# A nanobody against a response regulator receiver domain, substitution by substitution

The starting design is a 121-residue nanobody that lies across helices and loops of its target, a response regulator receiver domain protein from Bacteriovoracales. Every structure and binding effect described here is predicted by computation rather than measured.

Target sequence: MEKTDLKIMIVDDSEMARTSTKDILEQEGYEVVATVGNAQEALKLSFELNPNLFIIDVVMPQVSGLELAESIVNNFMDAKVIMMSSLDIETVCIDSISTGAQDFLVKPFKKEDLLKSVEKMMHDMIQEQAS

Starting nanobody: EVQLVESGGRLVRTGGSLRLSCAASGRTDSILWMGWFRQAPGKEREVVAAIFSKNGNTWHADFVKGRFTISRDNAKNTVYLQMNSLKPEDTAVYYCAANVKGRYGFSWLYWGQGTQVTVSS

Predicted starting complex, target first:
């Protein structure tokens, strides 16, 4: 699996956070197919662009990142979801498990933590494909 | 392996209604989602609505909510798009598409030829 086989969507209502996360990933050779600021546009673009990895902020206006993650897991089988949150890590962990997200990152996170989580998702995809 | 044939596109007046049909044939057991896309002149193709093959769950883009409804007839392997309260900005070529499981996700692999919808004042 090449890095460009991973099609990443970043969902965060903060433009600064979207740009920062995108820049980290692109510097490492990953493809970010979209950055979006809200859940409704994220779902629309998911149908159009078929991302296989989603990096989603928990706290967003109107529709939470957890609600979005549940929709993605239910509608796009085999998609991987990494949640990001500045909230209490225990609360995020419990809610993330019930939505089916595969990993989570506590803000502020280090570049290395983001990249390690993405590499874990790639590894899981390779193993699931080999089955 | 999957063939998709759209029909029903035509000229209609603003405020009018139209139903598009998409007949699927071939190896349809691999289809996860059927969807309608549209492309207006000079614009990128965009998803309008989709329906999940297993359970019939539907999704509609916000710009058509309350006006367009995707549905299907399982016996005929046919998906419909009911378009009500049509506006000139709905003028586009409408494409039926089928989403199938790919190697690392999903893909809109199969496309119809498109059917023209024109909405006049």
């Amino acid at each position: 699996m090449e890095k460009t086989d991973l099609k990443i969507m970043i969902v965060d209502d903060s433009e600064m956070a979207r740009t920062s996360t995108k820049d980290i990933l692109e510097q490492e050779g990953y493809e970010v197919v979209a950055t979006v600021g809200n859940a409704q546009e994220a779902l629309k673009l998911s149908f159009e662009l078929n991302p296989n990895l989603f990096i989603i902020d928990v706290v967003m206006p109107q529709v939470s990142g957890l609600e979005l993650a549940e929709s993605i897991v239910n509608n796009f089988m085999d998609a991987k979801v990494i949640m990001m949150s500045s909230l209490d890590i225990e609360t995020v962990c419990i809610d993330s498990i019930s939505t089916g997200a595969q990993d989570f990152l506590v803000k502020p996170f280090k570049k290395e933590d983001l990249l390690k989580s993405v590499e874990k998702m790639m590894h899981d995809m390779i193993q699931e494909q080999a089955s | 392996e999957v063939q998709l044939v759209e029909s029903g596109g035509r000229l209609v007046r603003t405020g009018g209604s139209l139903r598009l049909s998409c007949a699927a044939s071939g190896r349809t057991d691999s289809i996860l989602w059927m969807g309608w896309f549209r492309q207006a002149p000079g614009k990128e193709r965009e998803v309008v609505a989709a329906i999940f093959s297993k359970n019939g769950n539907t999704w509609h883009a916000d710009f058509v909510k309350g006006r367009f409804t995707i549905s299907r007839d399982n016996a005929k392997n046919t998906v419909y798009l009911q378009m009500n309260s049509l506006k000139p900005e709905d003028t586009a070529v409408y494409y039926c598409a089928a989403n199938v499981k790919g190697r690392y996700g999903f893909s809109w692999l199969y496309w119809g030829q498109g059917t023209q919808v024109t909405v006049s004042s």

Numbering is sequential along each chain and follows no antibody scheme. The target's Phe47 is surrounded by the binder's Trp33, Val47, Ala50, Trp59 and Trp108. Salt bridges join binder Glu46 to target Lys44 and binder Lys101 to target Asp78. In CDR3, Asn99 hydrogen-bonds to target Asn50, while Tyr104 reaches target Met1, Asp5 and Gln129.

Each design is compared with the parent sequence, meaning the best design so far.

## CDR3 and the tryptophans around target Phe47

Leu109→Asn, in CDR3, ranks lower than the starting sequence. The leucine has no consistent contact with the target, and the variant cannot be placed reliably, so the contacts do not explain the loss.

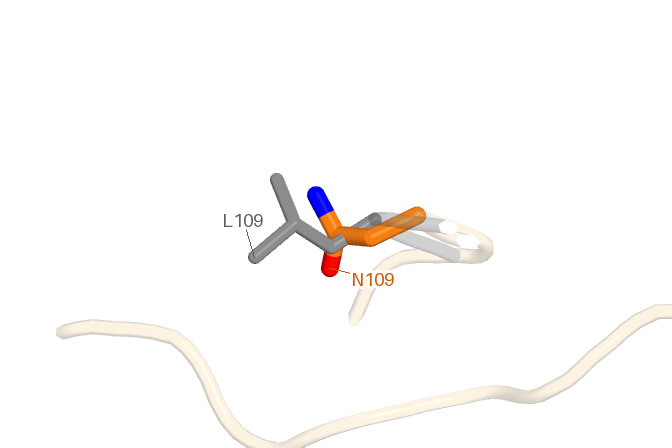
Leu109→Asn, with the old side chain gray and the new one orange; target residues, blue in these close-ups, are here too distant to be drawn. Throughout, dashed lines are the polar contacts of just the one model drawn; the description keeps to bonds found in a majority of the models.

With Trp59→Met, in CDR2, predicted binding is weaker. The tryptophan rests against target Lys44 and Phe47, and a thin, flexible methionine may be a poor replacement for its broad ring. How the variant sits is uncertain.

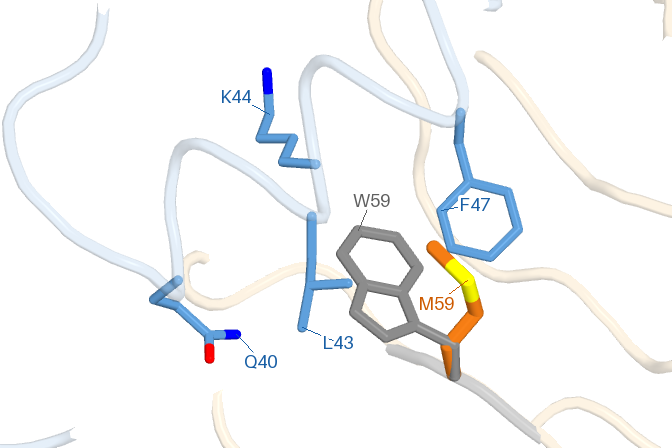
Trp59→Met laid onto the parent's pose, with target Gln40, Leu43, Lys44 and Phe47.

Predicted affinity falls with Trp33→Gln, in CDR1. Trp33 touches target Phe47 and Asn75 and hydrogen-bonds to the Asn75 backbone. Glutamine can also donate a hydrogen bond but offers much less nonpolar surface. That is a plausible cause, although no dependable model of this complex emerges.

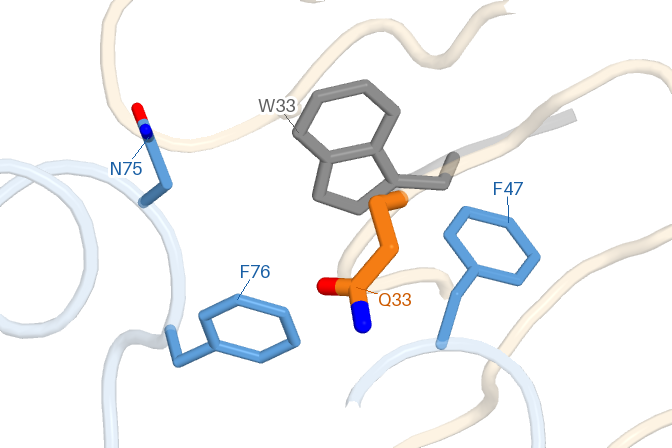
Trp33→Gln beside target Phe47, Asn75 and Phe76.

Arg103→Thr, in CDR3, has a negative predicted effect. The arginine only grazes target Gln129, and the variant's placement is unclear. So faint a contact leaves the result unexplained.

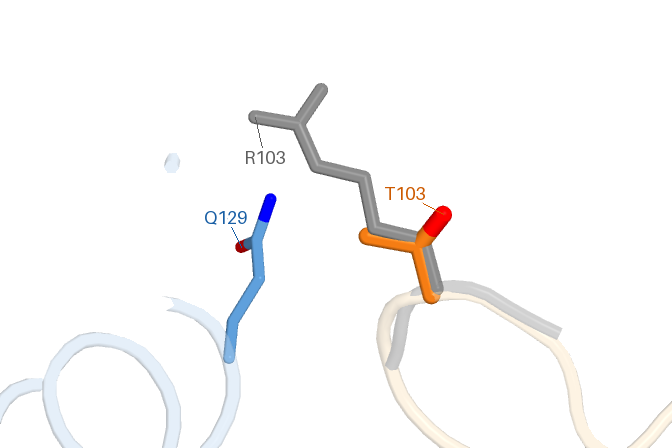
Arg103→Thr near target Gln129.

Trp108→Tyr, also in CDR3, ranks far higher. The tryptophan lies against target Phe47 and hydrogen-bonds to its backbone, whereas the tyrosine merely brushes target Asn50. The nanobody shifts: its Tyr104 leaves target Asp5, and Phe52 of CDR2 settles against target Phe47, Asn75 and Phe76.

The gain probably comes from removing bulk that prevented this fit, since a side chain can make good contacts while holding its neighbours away from better ones. Tyr108 joins the parent sequence.

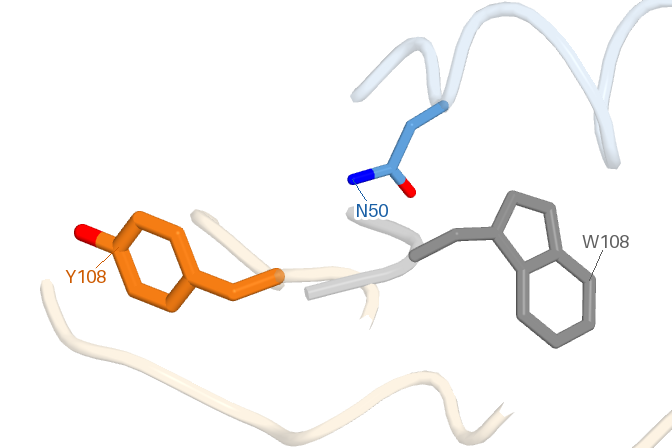
Trp108→Tyr near target Asn50, with the old binder laid onto the new pose.

## Facing target Gln129 and Asn50

Arg103→Ser leaves predicted binding about the same. In this parent the arginine lies against target Gln129, while serine finds no lasting partner. Elsewhere, binder Val47 meets target Lys44 and binder Asp62 meets target Gln40. Either these contacts compensate or the arginine contributes little in this pose. The parent keeps Arg103.

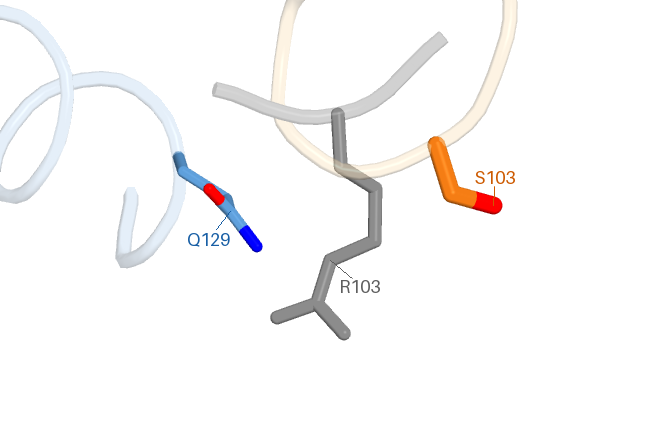
Arg103→Ser with target Gln129.

Ser107→His, in CDR3, is inferior by the score. Serine hydrogen-bonds to target Asn50 through both backbone and side chain, and histidine keeps only the backbone bond. The ring may be too large for this spot, and a new contact between binder Phe37 and target Glu48 does not make up the difference.

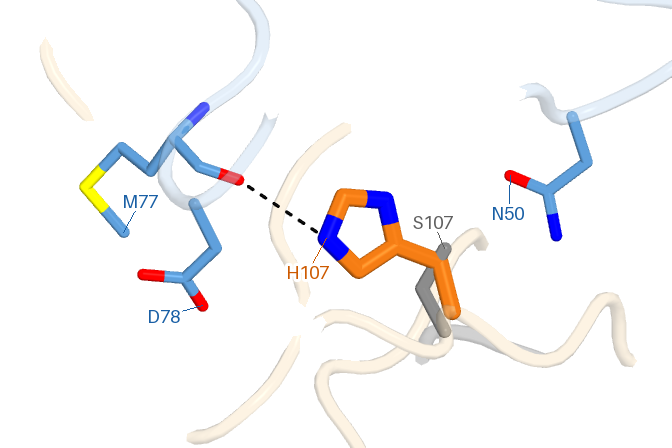
Ser107→His among target Asn50, Met77 and Asp78.

The predicted effect of Tyr104→Phe, in CDR3, is roughly neutral. Phenylalanine stays against target Ile126 and Gln129 but loses Met1, which suggests that the hydroxyl and the Met1 contact are dispensable. The parent retains tyrosine.

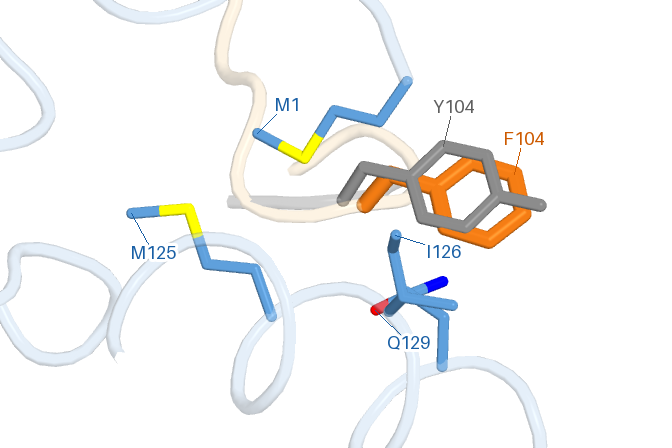
Tyr104→Phe with target Met1, Met125, Ile126 and Gln129.

With Leu109→Asn, now made on the Tyr108 parent, predicted affinity rises sharply. Leucine only skims target Phe47, but asparagine hydrogen-bonds to that residue's backbone and to target Asn50. In the binder's framework, Arg45 gains a salt bridge to target Glu48, while Val47 trades its Glu48 contacts for packing against target Lys44.

An amide can both donate and accept hydrogen bonds, which suits this polar patch. The same substitution ranks lower on the starting sequence, so it probably depends on the shifted pose or on Trp108 having vacated the Phe47 backbone. Asn109 is carried forward.

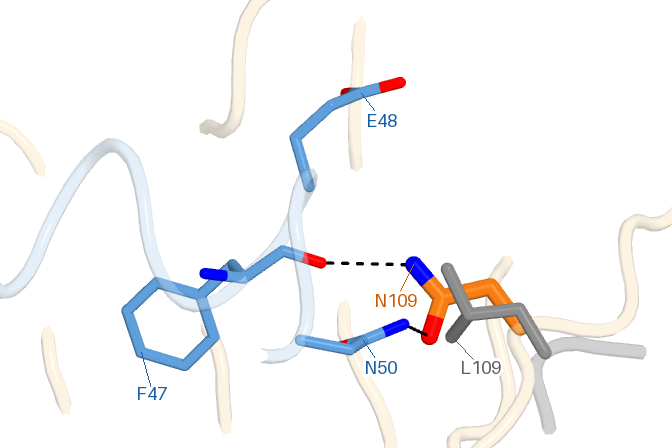
Leu109→Asn beside target Phe47, Glu48 and Asn50.

Trp33→Tyr ranks lower than this new parent. Both rings contact target Phe47 and Phe76, and tyrosine adds hydrogen bonds to the Phe47 backbone and Asn50. Binder Asn109, however, loses its bonds to those same partners. Target Glu48 also exchanges its salt bridge with binder Arg45 for a bond to the backbone of binder Val47.

Tyrosine appears to compete with Asn109 while supplying a smaller ring than tryptophan. A new hydrogen bond may add nothing if it displaces an existing one.

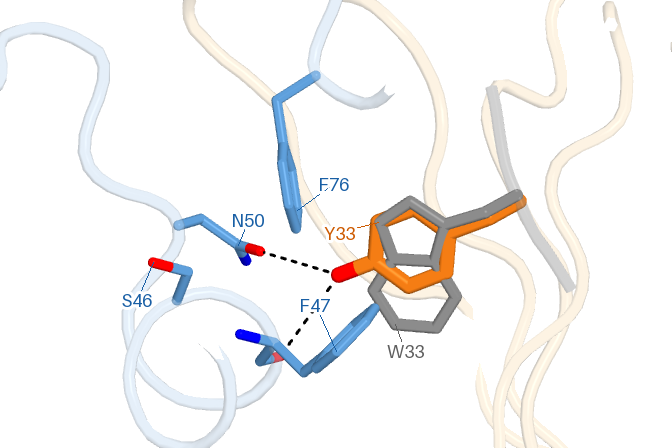
Trp33→Tyr with target Ser46, Phe47, Asn50 and Phe76.

## The target loops at Met77 and Asn50

Predicted affinity holds about level with Lys54→Asp, in CDR2. Either side chain leans on target Met77, and neither forms a salt bridge, so charge seems to matter little here. Lys54 stays.

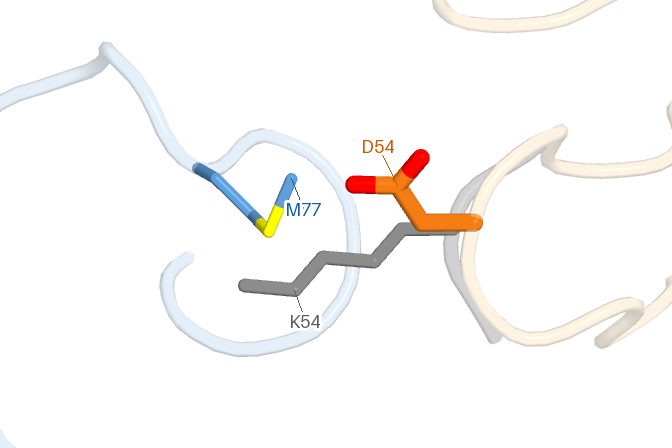
Lys54→Asp next to target Met77.

For Ser107→Glu, predicted binding is weaker. Serine makes only light contact with target Asn50 in this parent, and glutamate presses more fully against it. Its negative charge may be unwelcome near target Asp78, but histidine also ranks lower, so a preference for a small residue would explain both results.

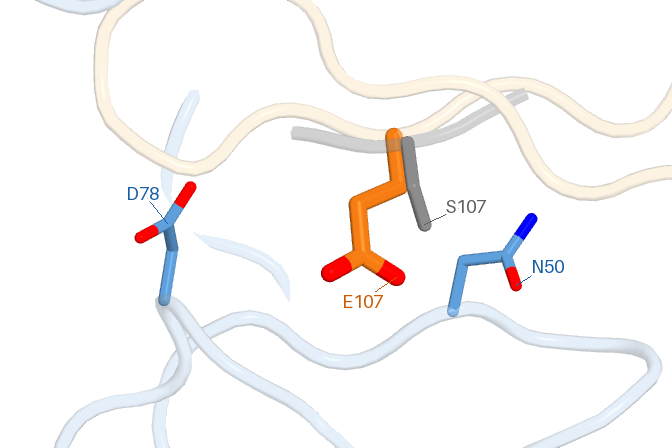
Ser107→Glu with target Asn50 and Asp78.

Tyr108→Asn ranks about level with the parent and is not adopted. Both residues just reach target Asn50, and the salt bridge from binder Arg45 to target Glu48 disappears at no evident cost. This supports the idea that the earlier gain at position 108 comes from removing tryptophan more than from adding tyrosine.

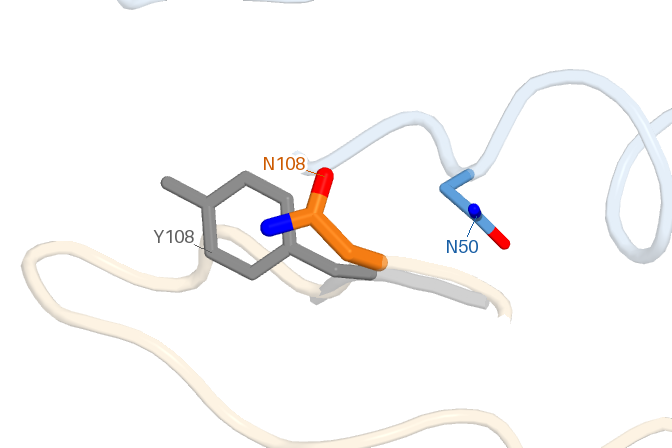
Tyr108→Asn near target Asn50.

## The rim of the interface

Phe106→Arg, in CDR3, makes predicted binding stronger. Phenylalanine lies against target Asp5 and Lys7. Arginine preserves both contacts and adds a salt bridge to Asp5, an attraction that apparently outweighs having its positive charge close to Lys7. Arg106 enters the parent sequence.

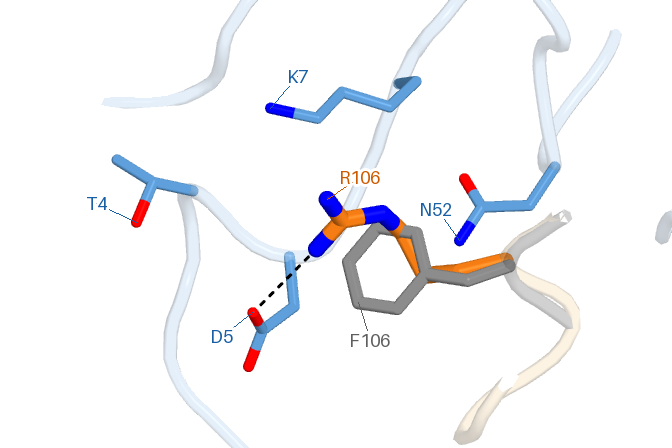
Phe106→Arg among target Thr4, Asp5, Lys7 and Asn52.

Asn55→Val, in CDR2, is about equal by the score. Asparagine hydrogen-bonds to target Asn75 and the backbone of Asn74, while valine keeps only a glancing contact with Asn74. Such bonds may bring little net benefit where water can replace them. Asn55 remains.

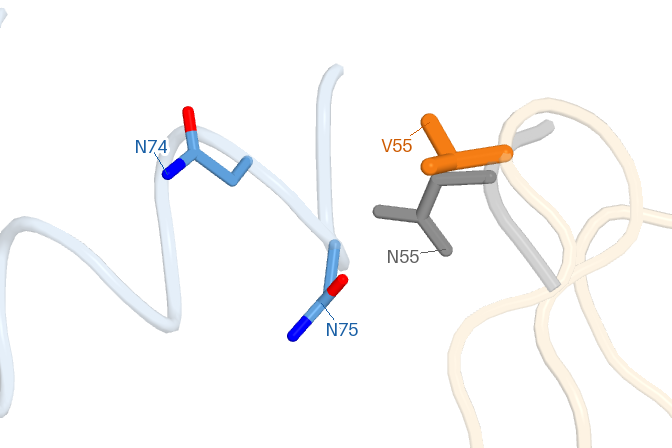
Asn55→Val beside target Asn74 and Asn75.

Arg103→Pro has essentially no predicted effect and is not kept. Arginine's contact with target Gln129 dwindles to a light touch. As with serine, this suggests a tolerant position in the shifted pose, although threonine ranks lower on the starting sequence.

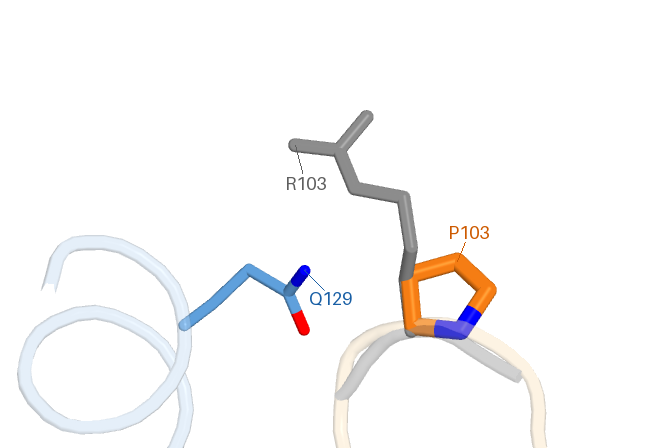
Arg103→Pro with target Gln129.

## The interface as a whole

The best design carries Phe106→Arg/Trp108→Tyr/Leu109→Asn. It ranks far higher than the start, and its interface is modelled with confidence.

Final nanobody: EVQLVESGGRLVRTGGSLRLSCAASGRTDSILWMGWFRQAPGKEREVVAAIFSKNGNTWHADFVKGRFTISRDNAKNTVYLQMNSLKPEDTAVYYCAANVKGRYGRSYNYWGQGTQVTVSS

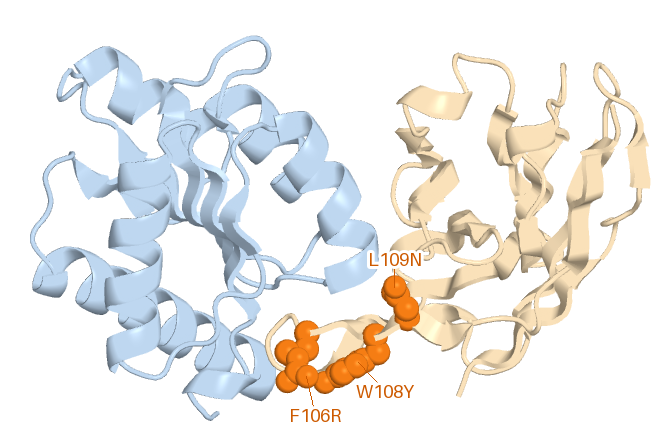
The final complex, with the target pale blue, the binder pale orange and the side chains that differ from the start as orange spheres.

The predictions favor a nonpolar, largely aromatic enclosure for target Phe47, built from binder Trp33, Phe37, Val47, Ala50, Phe52 and Trp59. Tryptophan outranks the replacements tried at 33 and 59, but position 108 is better served by something smaller. With tyrosine there, an amide at 109 can bond to the target's Phe47 backbone and Asn50.

Farther out, the predictions favor arginine at binder position 106, facing target Asp5, and accept either tyrosine or phenylalanine at 104. Binder Asn99 and Lys101 still pair with target Asn50 and Asp78, though no substitution tests them. Positions 54, 55 and, in the shifted pose, 103 tolerate the changes tried.

The choices to avoid, by these predictions, are tryptophan at 108, larger side chains in place of Ser107, and a residue at 33 that competes for the partners of Asn109.